The starting design, an antibody Fv, sat against strands and adjoining loops of a bacterial 4a-hydroxytetrahydrobiopterin dehydratase. All structures and binding effects described here were predicted, and none was measured.

Target: MWAEDNGKLKKTFEFKDFQEAFGFMTRIAFIAEAHNHHPNWSNVYNKVFIELTTHDAGNTVTEKDRKLAQAIDNI

Starting design: VH: EVQLVQSGAEVKKPGSSVKVSCKASGGSFRDATVSWVRQAPGQGLEWMGGILPIFDATNYAQKFQGRVTITADESTSTAYMELSSLRSEDTAVYYCARDPRTDDNDSYSWGQGTLVTVSS VL: NFMLTQPHSVSESPGKTVTISCTRSSGNIGKHNVYWYQQRPGSAPTTVIYRDDKRPSGVPDRFSGSIDSSSNSASLTISGLKTEDEADYYCQSYDGNVAEEVFGGGTKLTVL

The predicted pose of the binder on its target:
């Protein structure tokens, strides 16, 4: 479940190892480009932290964020 | 070897809050997840949430969402867990645990536990 | 959401081998790391297995962990049982759907 906090959708994903985490991020990169909407994200080893917000809507959560979040969850 | 030392036992009234500290020493703090796990008397282990300090990335169990706040202070290598609106069923031993989640052979470390008793 | 189911108790004689199971109710146990913790009465847990089958420094090699994808379960095996192994044992894994850590219900090991 994505947590909505301070104008952002946030979620942490955990994988078995770095290779799985990086593969996940790579899949997101293609999806994000197709949506023309990109995450702010970080990775340490097997964890990926993702924040989604819409900057040109005043750093708030919009349907663009929700659609990308849903697409990420369907990976 | 990383050691986790927690704050002392607390007795609280229903409706109040408690804040437990967990100080890490002997290893890197900012890039390891600190989890909070509780154990009610005679019960099993229950995960409450955790924090990855380098990104200030928190994650909470749905059961505790809205009542628990987990924070970290990198300057003192200390994590905190605050549980609000305490009830008698919150009586438990509260543990912090550190999982480096890195490529090294570092092991998962546990704090000694903090007994929180909620009674009238 | 899923559960991790462990037998409530197991027992075996000193010198023998015991296996404690940890069955995941839904999803694939092989997708996330499994951890095993030992808790002696009155003490904090300690880690005996991390990342499915790895032992922290100081844990005897008679402790081993394994994953069985066909039964969707993890196992902790303790060979050469000693009376000091008498404790509660918990498995733990990650729920990727809700981003939560999940503990098994625990298994009391008695060494008779």
């Amino acid at each position: 479940m994505w947590a909505e906090d301070n104008g952002k959708l946030k979620k942490t994903f955990e994988f078995k190892d770095f290779q799985e985490a990086f593969g996940f991020m790579t899949r997101i990169a293609f999806i994000a480009e197709a949506h023309n909407h990109h995450p702010n994200w970080s990775n340490v080893y097997n964890k990926v932290f993702i924040e989604l917000t819409t900057h040109d809507a005043g750093n708030t959560v919009t349907e663009k964020d929700r659609k990308l979040a849903q697409a990420i969850d369907n990976i | 070897e990383v050691q986790l030392v927690q704050s002392g036992a607390e007795v609280k009234k229903p409706g109040s809050s408690v804040k437990v500290s967990c100080k890490a020493s002997g290893g890197s703090f900012r890039d390891a997840t600190v989890s909070w796990v509780r154990q009610a008397p005679g019960q099993g282990l229950e995960w409450m949430g955790g924090i990855l300090p380098i990104f200030d990335a928190t994650n909470y169990a749905q059961k505790f969402q809205g009542r628990v706040t987990i924070t970290a202070d990198e300057s003192t290598s200390t994590a905190y867990m605050e549980l609000s609106s305490l009830r008698s069923e919150d009586t438990a031993v509260y543990y912090c645990a550190r999982d480096p989640r890195t490529d090294d052979n570092d092991s998962y470390s546990w704090g000694q536990g903090t007994l929180v008793t909620v009674s009238s | 959401n899923f559960m991790l189911t462990q037998p409530h108790s197991v027992s075996e004689s000193p010198g023998k081998t015991v296996t404690i199971s940890c069955t995941r109710s839904s999803g694939n146990i092989g997708k996330h790391n499994v951890y095993w913790y030992q808790q002696r009465p009155g003490s904090a847990p300690t880690t005996v297995i991390y990342r499915d089958d790895k032992r922290p420094s100081g844990v005897p090699d008679r402790f081993s962990g394994s994953i069985d994808s066909s039964s969707n379960s993890a196992s902790l095996t303790i060979s050469g049982l000693k009376t000091e192994d008498e404790a509660d044992y918990y498995c733990q894994s990650y729920d990727g759907n809700v981003a939560e850590e999940v503990f098994g219900g625990g298994t009391k090991l008695t060494v008779l």

Numbering is sequential along each chain; antibody residues are marked VH or VL, and unmarked residues belong to the target. In CDR-H2, VH L52 rested on V44, VH F55 on S42 and V44, and VH A57 on F49. VL Y94, VL H32 and VL N33 hydrogen-bonded to the backbone of T12, E14 and K16, respectively. VL D52 formed a salt bridge with K16, VL R51 lay against Y45, and VL E101 sat near the similarly charged E14.

VH D99E/VL G96Q was predicted to boost binding greatly and became the working design. Neither original residue had a steady hold on the target. The glutamate, longer than aspartate by one methylene, formed a salt bridge with K47. VL Q96 lay against F13, hydrogen-bonded to the E14 backbone and used its own backbone to bond with K11. Both mutations plausibly contributed, although this variant could not separate them.

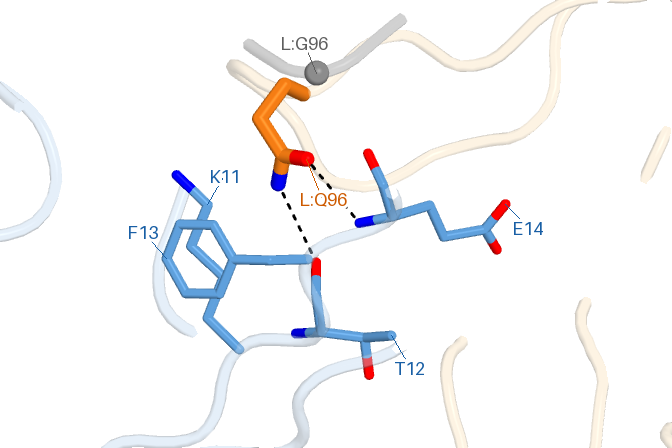
VL G96Q is shown with target K11, T12, F13 and E14, with the old side chain gray, the new one orange and the target blue. These views use one predicted model apiece and draw its polar contacts as dashes; the text goes by what most predictions agree on, which may be fewer bonds.

VL Y94F/N97S gave a further predicted gain and was carried forward. Without its hydroxyl, VL F94 lost a hydrogen bond to the T12 backbone; it also left F13 but stayed against E14. VL S97 preserved the asparagine's main-chain bonds to M1 and K11. These contacts did not explain the gain.

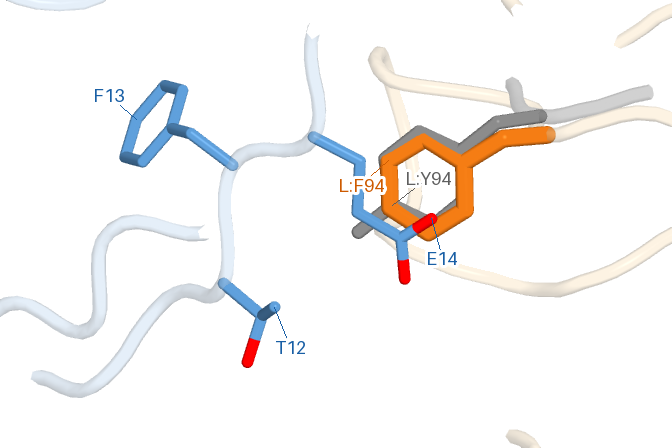
VL Y94F is shown beside target T12, F13 and E14.

VL Q96W/V98Y/E101N was computed to be unfavorable and was not kept. The tryptophan spread over F13, F15 and F24 but lacked the bond that glutamine was by then making to the T12 backbone. VL Y98, like the valine, only grazed M1, and VL N101 removed a negative charge near E14. Added hydrophobic contact may have been a poor exchange for a backbone hydrogen bond.

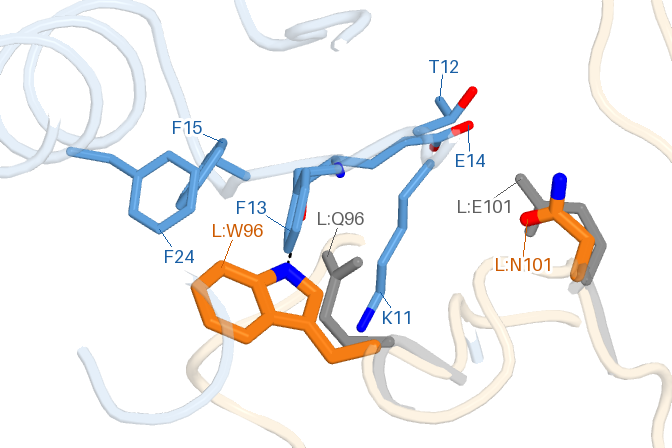
VL Q96W/E101N is shown with target K11 through F15 and F24.

VH T33D/R101L with VL A99S was computed to be favorable, and all three mutations entered the working design. VH D33 replaced a hydrogen bond to K47 with a salt bridge, although it lay near the acidic E14. VH L101 kept the arginine's contact with V44 and added K47, while VL S99 gained a bond to the T12 backbone. VH N59 also bonded to T12. Adding an acid and removing a positive charge probably suited K47, but no mutation was tested alone.

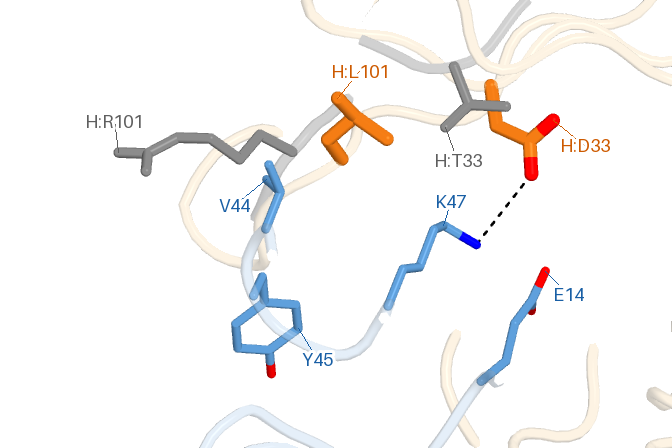
VH T33D/R101L is shown among target E14, V44, Y45 and K47.

VH T102G/N105D with VL N28S left predicted binding essentially unchanged and was not adopted. VH T102 had only brushed V44 and Y45, and the glycine still brushed Y45. The other two positions had no persistent target contact before or after mutation.

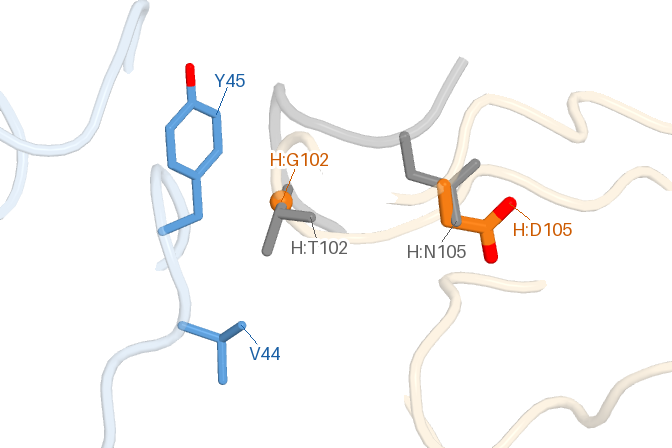
VH T102G/N105D is shown with target V44 and Y45.

VH T102G/VL F94Y was computed to be neutral, so the working design stood. The restored hydroxyl bonded to the T12 backbone, the ring stayed on E14, and the glycine remained peripheral. This particular hydrogen bond appeared to add little, perhaps because burying a hydroxyl also costs its bonds to water.

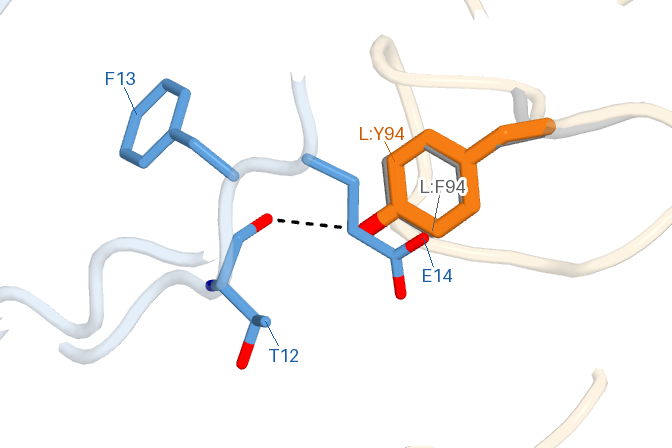
VL F94Y is shown next to target T12, F13 and E14.

VL F94Y/Q96G produced a predicted loss and was set aside. The tyrosine kept the contact with E14, but glycine gave up everything the glutamine had provided along K11 to E14. Because VL F94Y had been tolerated in the preceding variant, removal of the glutamine was the likelier cause.

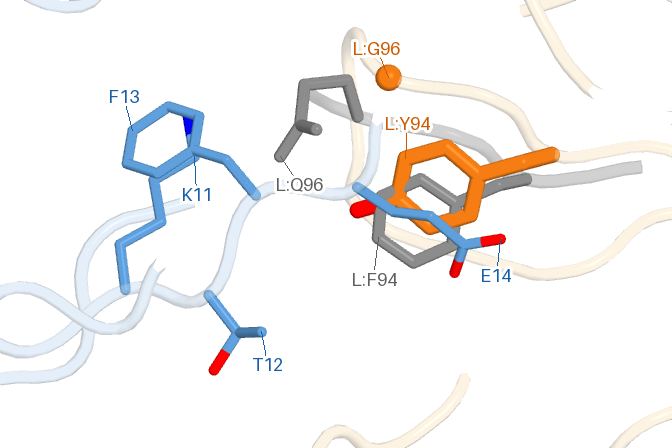
VL F94Y/Q96G is shown along target K11, T12, F13 and E14.

VH F55L/T102V was predicted to diminish binding and was dropped. The VH F55 ring had spanned S42, N43, V44, K47 and F49, whereas leucine no longer reached N43 or K47. The valine made no lasting contact, and the bonds from VH N59 to T12 and from VL N33 to the F15 backbone disappeared. A broad aromatic face probably covered this patch better than a branched side chain.

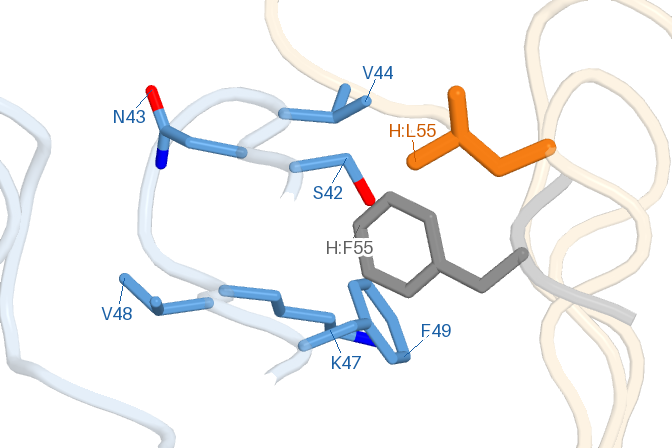
VH F55L is shown against target S42, N43, V44, K47 and F49.

Combining VH T102G with VL N28S/F94Y made no appreciable difference to predicted binding, and the working design was retained. Tyrosine again bonded to the T12 backbone, while the other positions contributed little or no contact, in line with the earlier neutral variants.

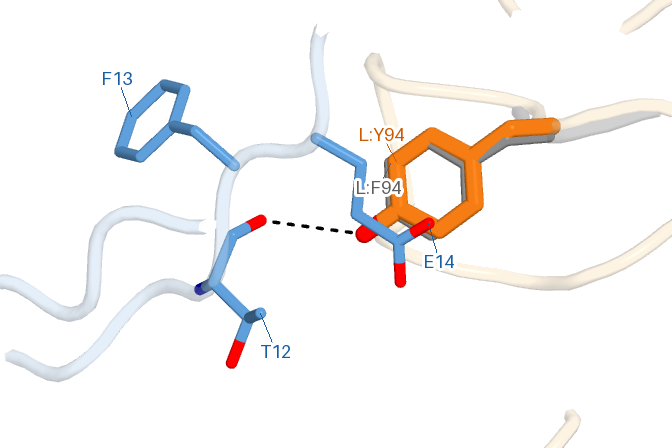
VL F94Y is shown with target T12, F13 and E14.

For VL N33W/F94R, the prediction was a loss, and neither mutation was kept. The arginine formed a salt bridge with E14 and bonded to the T12 backbone. Tryptophan stayed against K16 but forfeited the asparagine's bonds to the F15 and K16 backbone, and the salt bridges from VH D33 and VH E99 to K47 were also lost. The new ion pair apparently could not offset these disruptions.

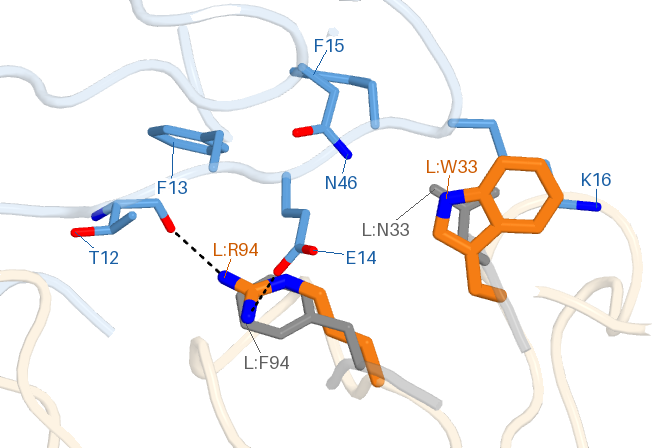
VL N33W/F94R is shown with target T12 through K16 and N46.

VH D103Y with VL F94V/E101D was computed to be unfavorable and was discarded. Each replacement kept its predecessor's neighbor: VH Y103 lay on Y45, VL V94 touched E14, and VL D101 still placed a negative charge near E14. However, VH N59 and VL Q96 lost their bonds to T12, and VH E99 came close to E14. The cost may therefore have arisen indirectly, through a shift in fit.

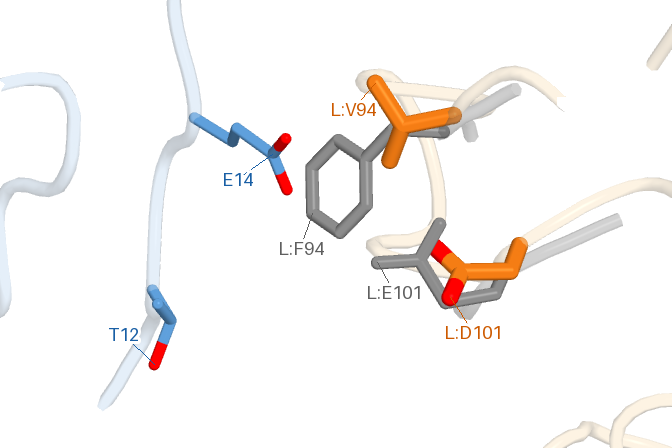
VL F94V/E101D is shown near target T12 and E14.

VL N33S/Q96G/V98G was predicted to diminish binding sharply and was not carried forward. The shorter serine lost the bonds to the F15 and K16 backbone, and VL G96 again lost the glutamine's contacts. VL G98 gained a main-chain bond with E14, but VH N59 and VL S99 released T12. The size of the loss was consistent with a weakened hold along the whole stretch from K11 to K16.

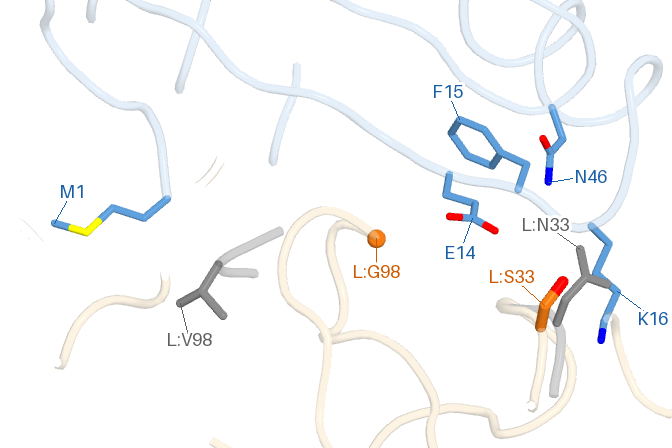
VL N33S/V98G is shown with target M1, E14, F15, K16 and N46.

With VH D33Y/VL D52Y, predicted binding stayed about level, and the working design did not change. VH Y33 traded the salt bridge to K47 for packing against K47 and F49, while VL Y52 gave up the salt bridge to K16. The added packing, relief of repulsion near E14 and a new bond from VH T58 to K10 may have compensated.

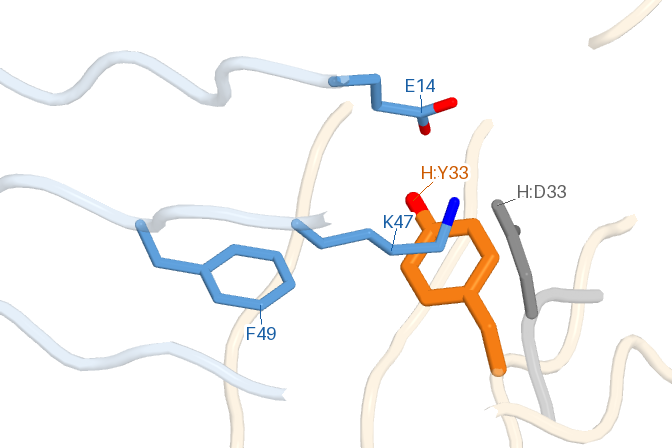
VH D33Y is shown beside target E14, K47 and F49.

VH N59Y/VL S97D led to a predicted loss and was left out. The tyrosine exchanged a hydrogen bond to T12 for contact with F49, while VL D97 kept the main-chain bond with M1. VL N33 also lost its bond to the F15 backbone. The missing polar contacts offered one explanation, although a cost from the added charge could not be excluded.

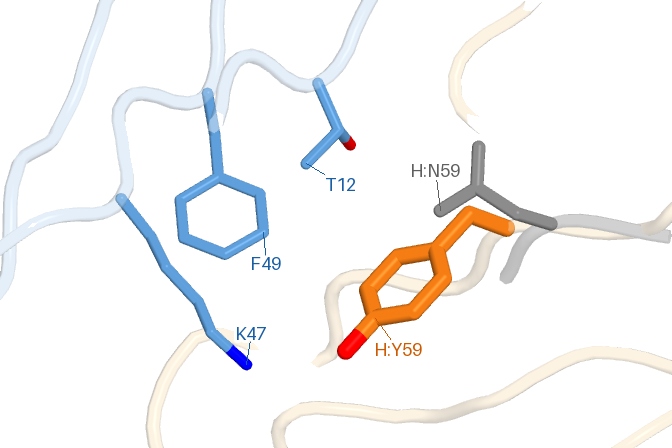
VH N59Y is shown with target T12, K47 and F49.

VL G30K/D52A/S99R was computed to be strongly unfavorable and was not adopted. The lysine, like the glycine, only skimmed K16, and alanine removed the salt bridge to that residue. Arginine lost the serine's bond to the T12 backbone and lay against K11, while VH E99 lost its salt bridge to K47. All three mutations made the binder more positive near target lysines, which probably compounded the loss of contacts.

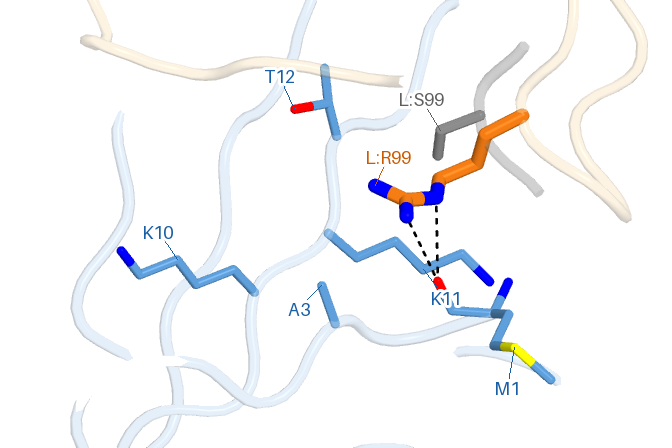
VL S99R is shown among target M1, A3, K10, K11 and T12.

The best design overall carried VH T33D/D99E/R101L and VL Y94F/G96Q/N97S/A99S. It showed a large predicted gain over the start, with moderate confidence in the modelled interface.

Final design: VH: EVQLVQSGAEVKKPGSSVKVSCKASGGSFRDADVSWVRQAPGQGLEWMGGILPIFDATNYAQKFQGRVTITADESTSTAYMELSSLRSEDTAVYYCAREPLTDDNDSYSWGQGTLVTVSS VL: NFMLTQPHSVSESPGKTVTISCTRSSGNIGKHNVYWYQQRPGSAPTTVIYRDDKRPSGVPDRFSGSIDSSSNSASLTISGLKTEDEADYYCQSFDQSVSEEVFGGGTKLTVL

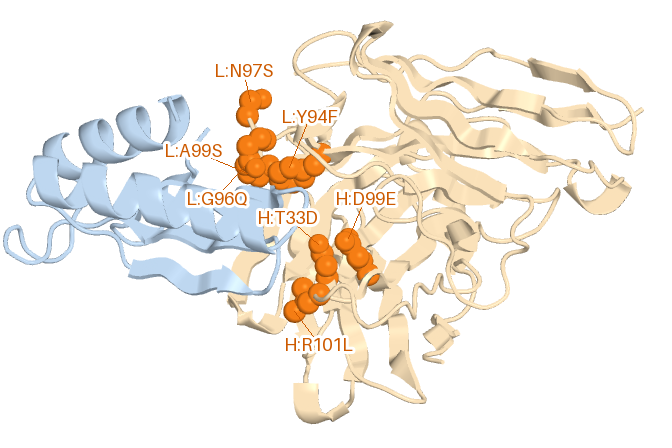
The final complex is shown with the target pale blue, the binder pale orange and the side chains that differ from the start as orange spheres.

The predictions favored a binder that hydrogen-bonded along target K11 to K16, largely to its backbone, through the neutral polar residues VL Q96, VL N33, VL S99 and VH N59. They also favored hydrophobic cover over V44 and F49, provided by the aromatic VH F55 and supported at V44 by VH L101, together with an acid long enough to reach K47 at VH 99. Either phenylalanine or tyrosine suited VL 94. The acids at VH 33 and VL 52 paired with K47 and K16 but could be jointly replaced by tyrosines. Although mutations were always tested in groups, the predictions argued against glycine at VL 96, trading hydrogen bonds from VL 33, VL 96 or VH 59 for bulky rings, replacing the rings at VH 55 or VL 94, and adding positive charge near K11 and K16.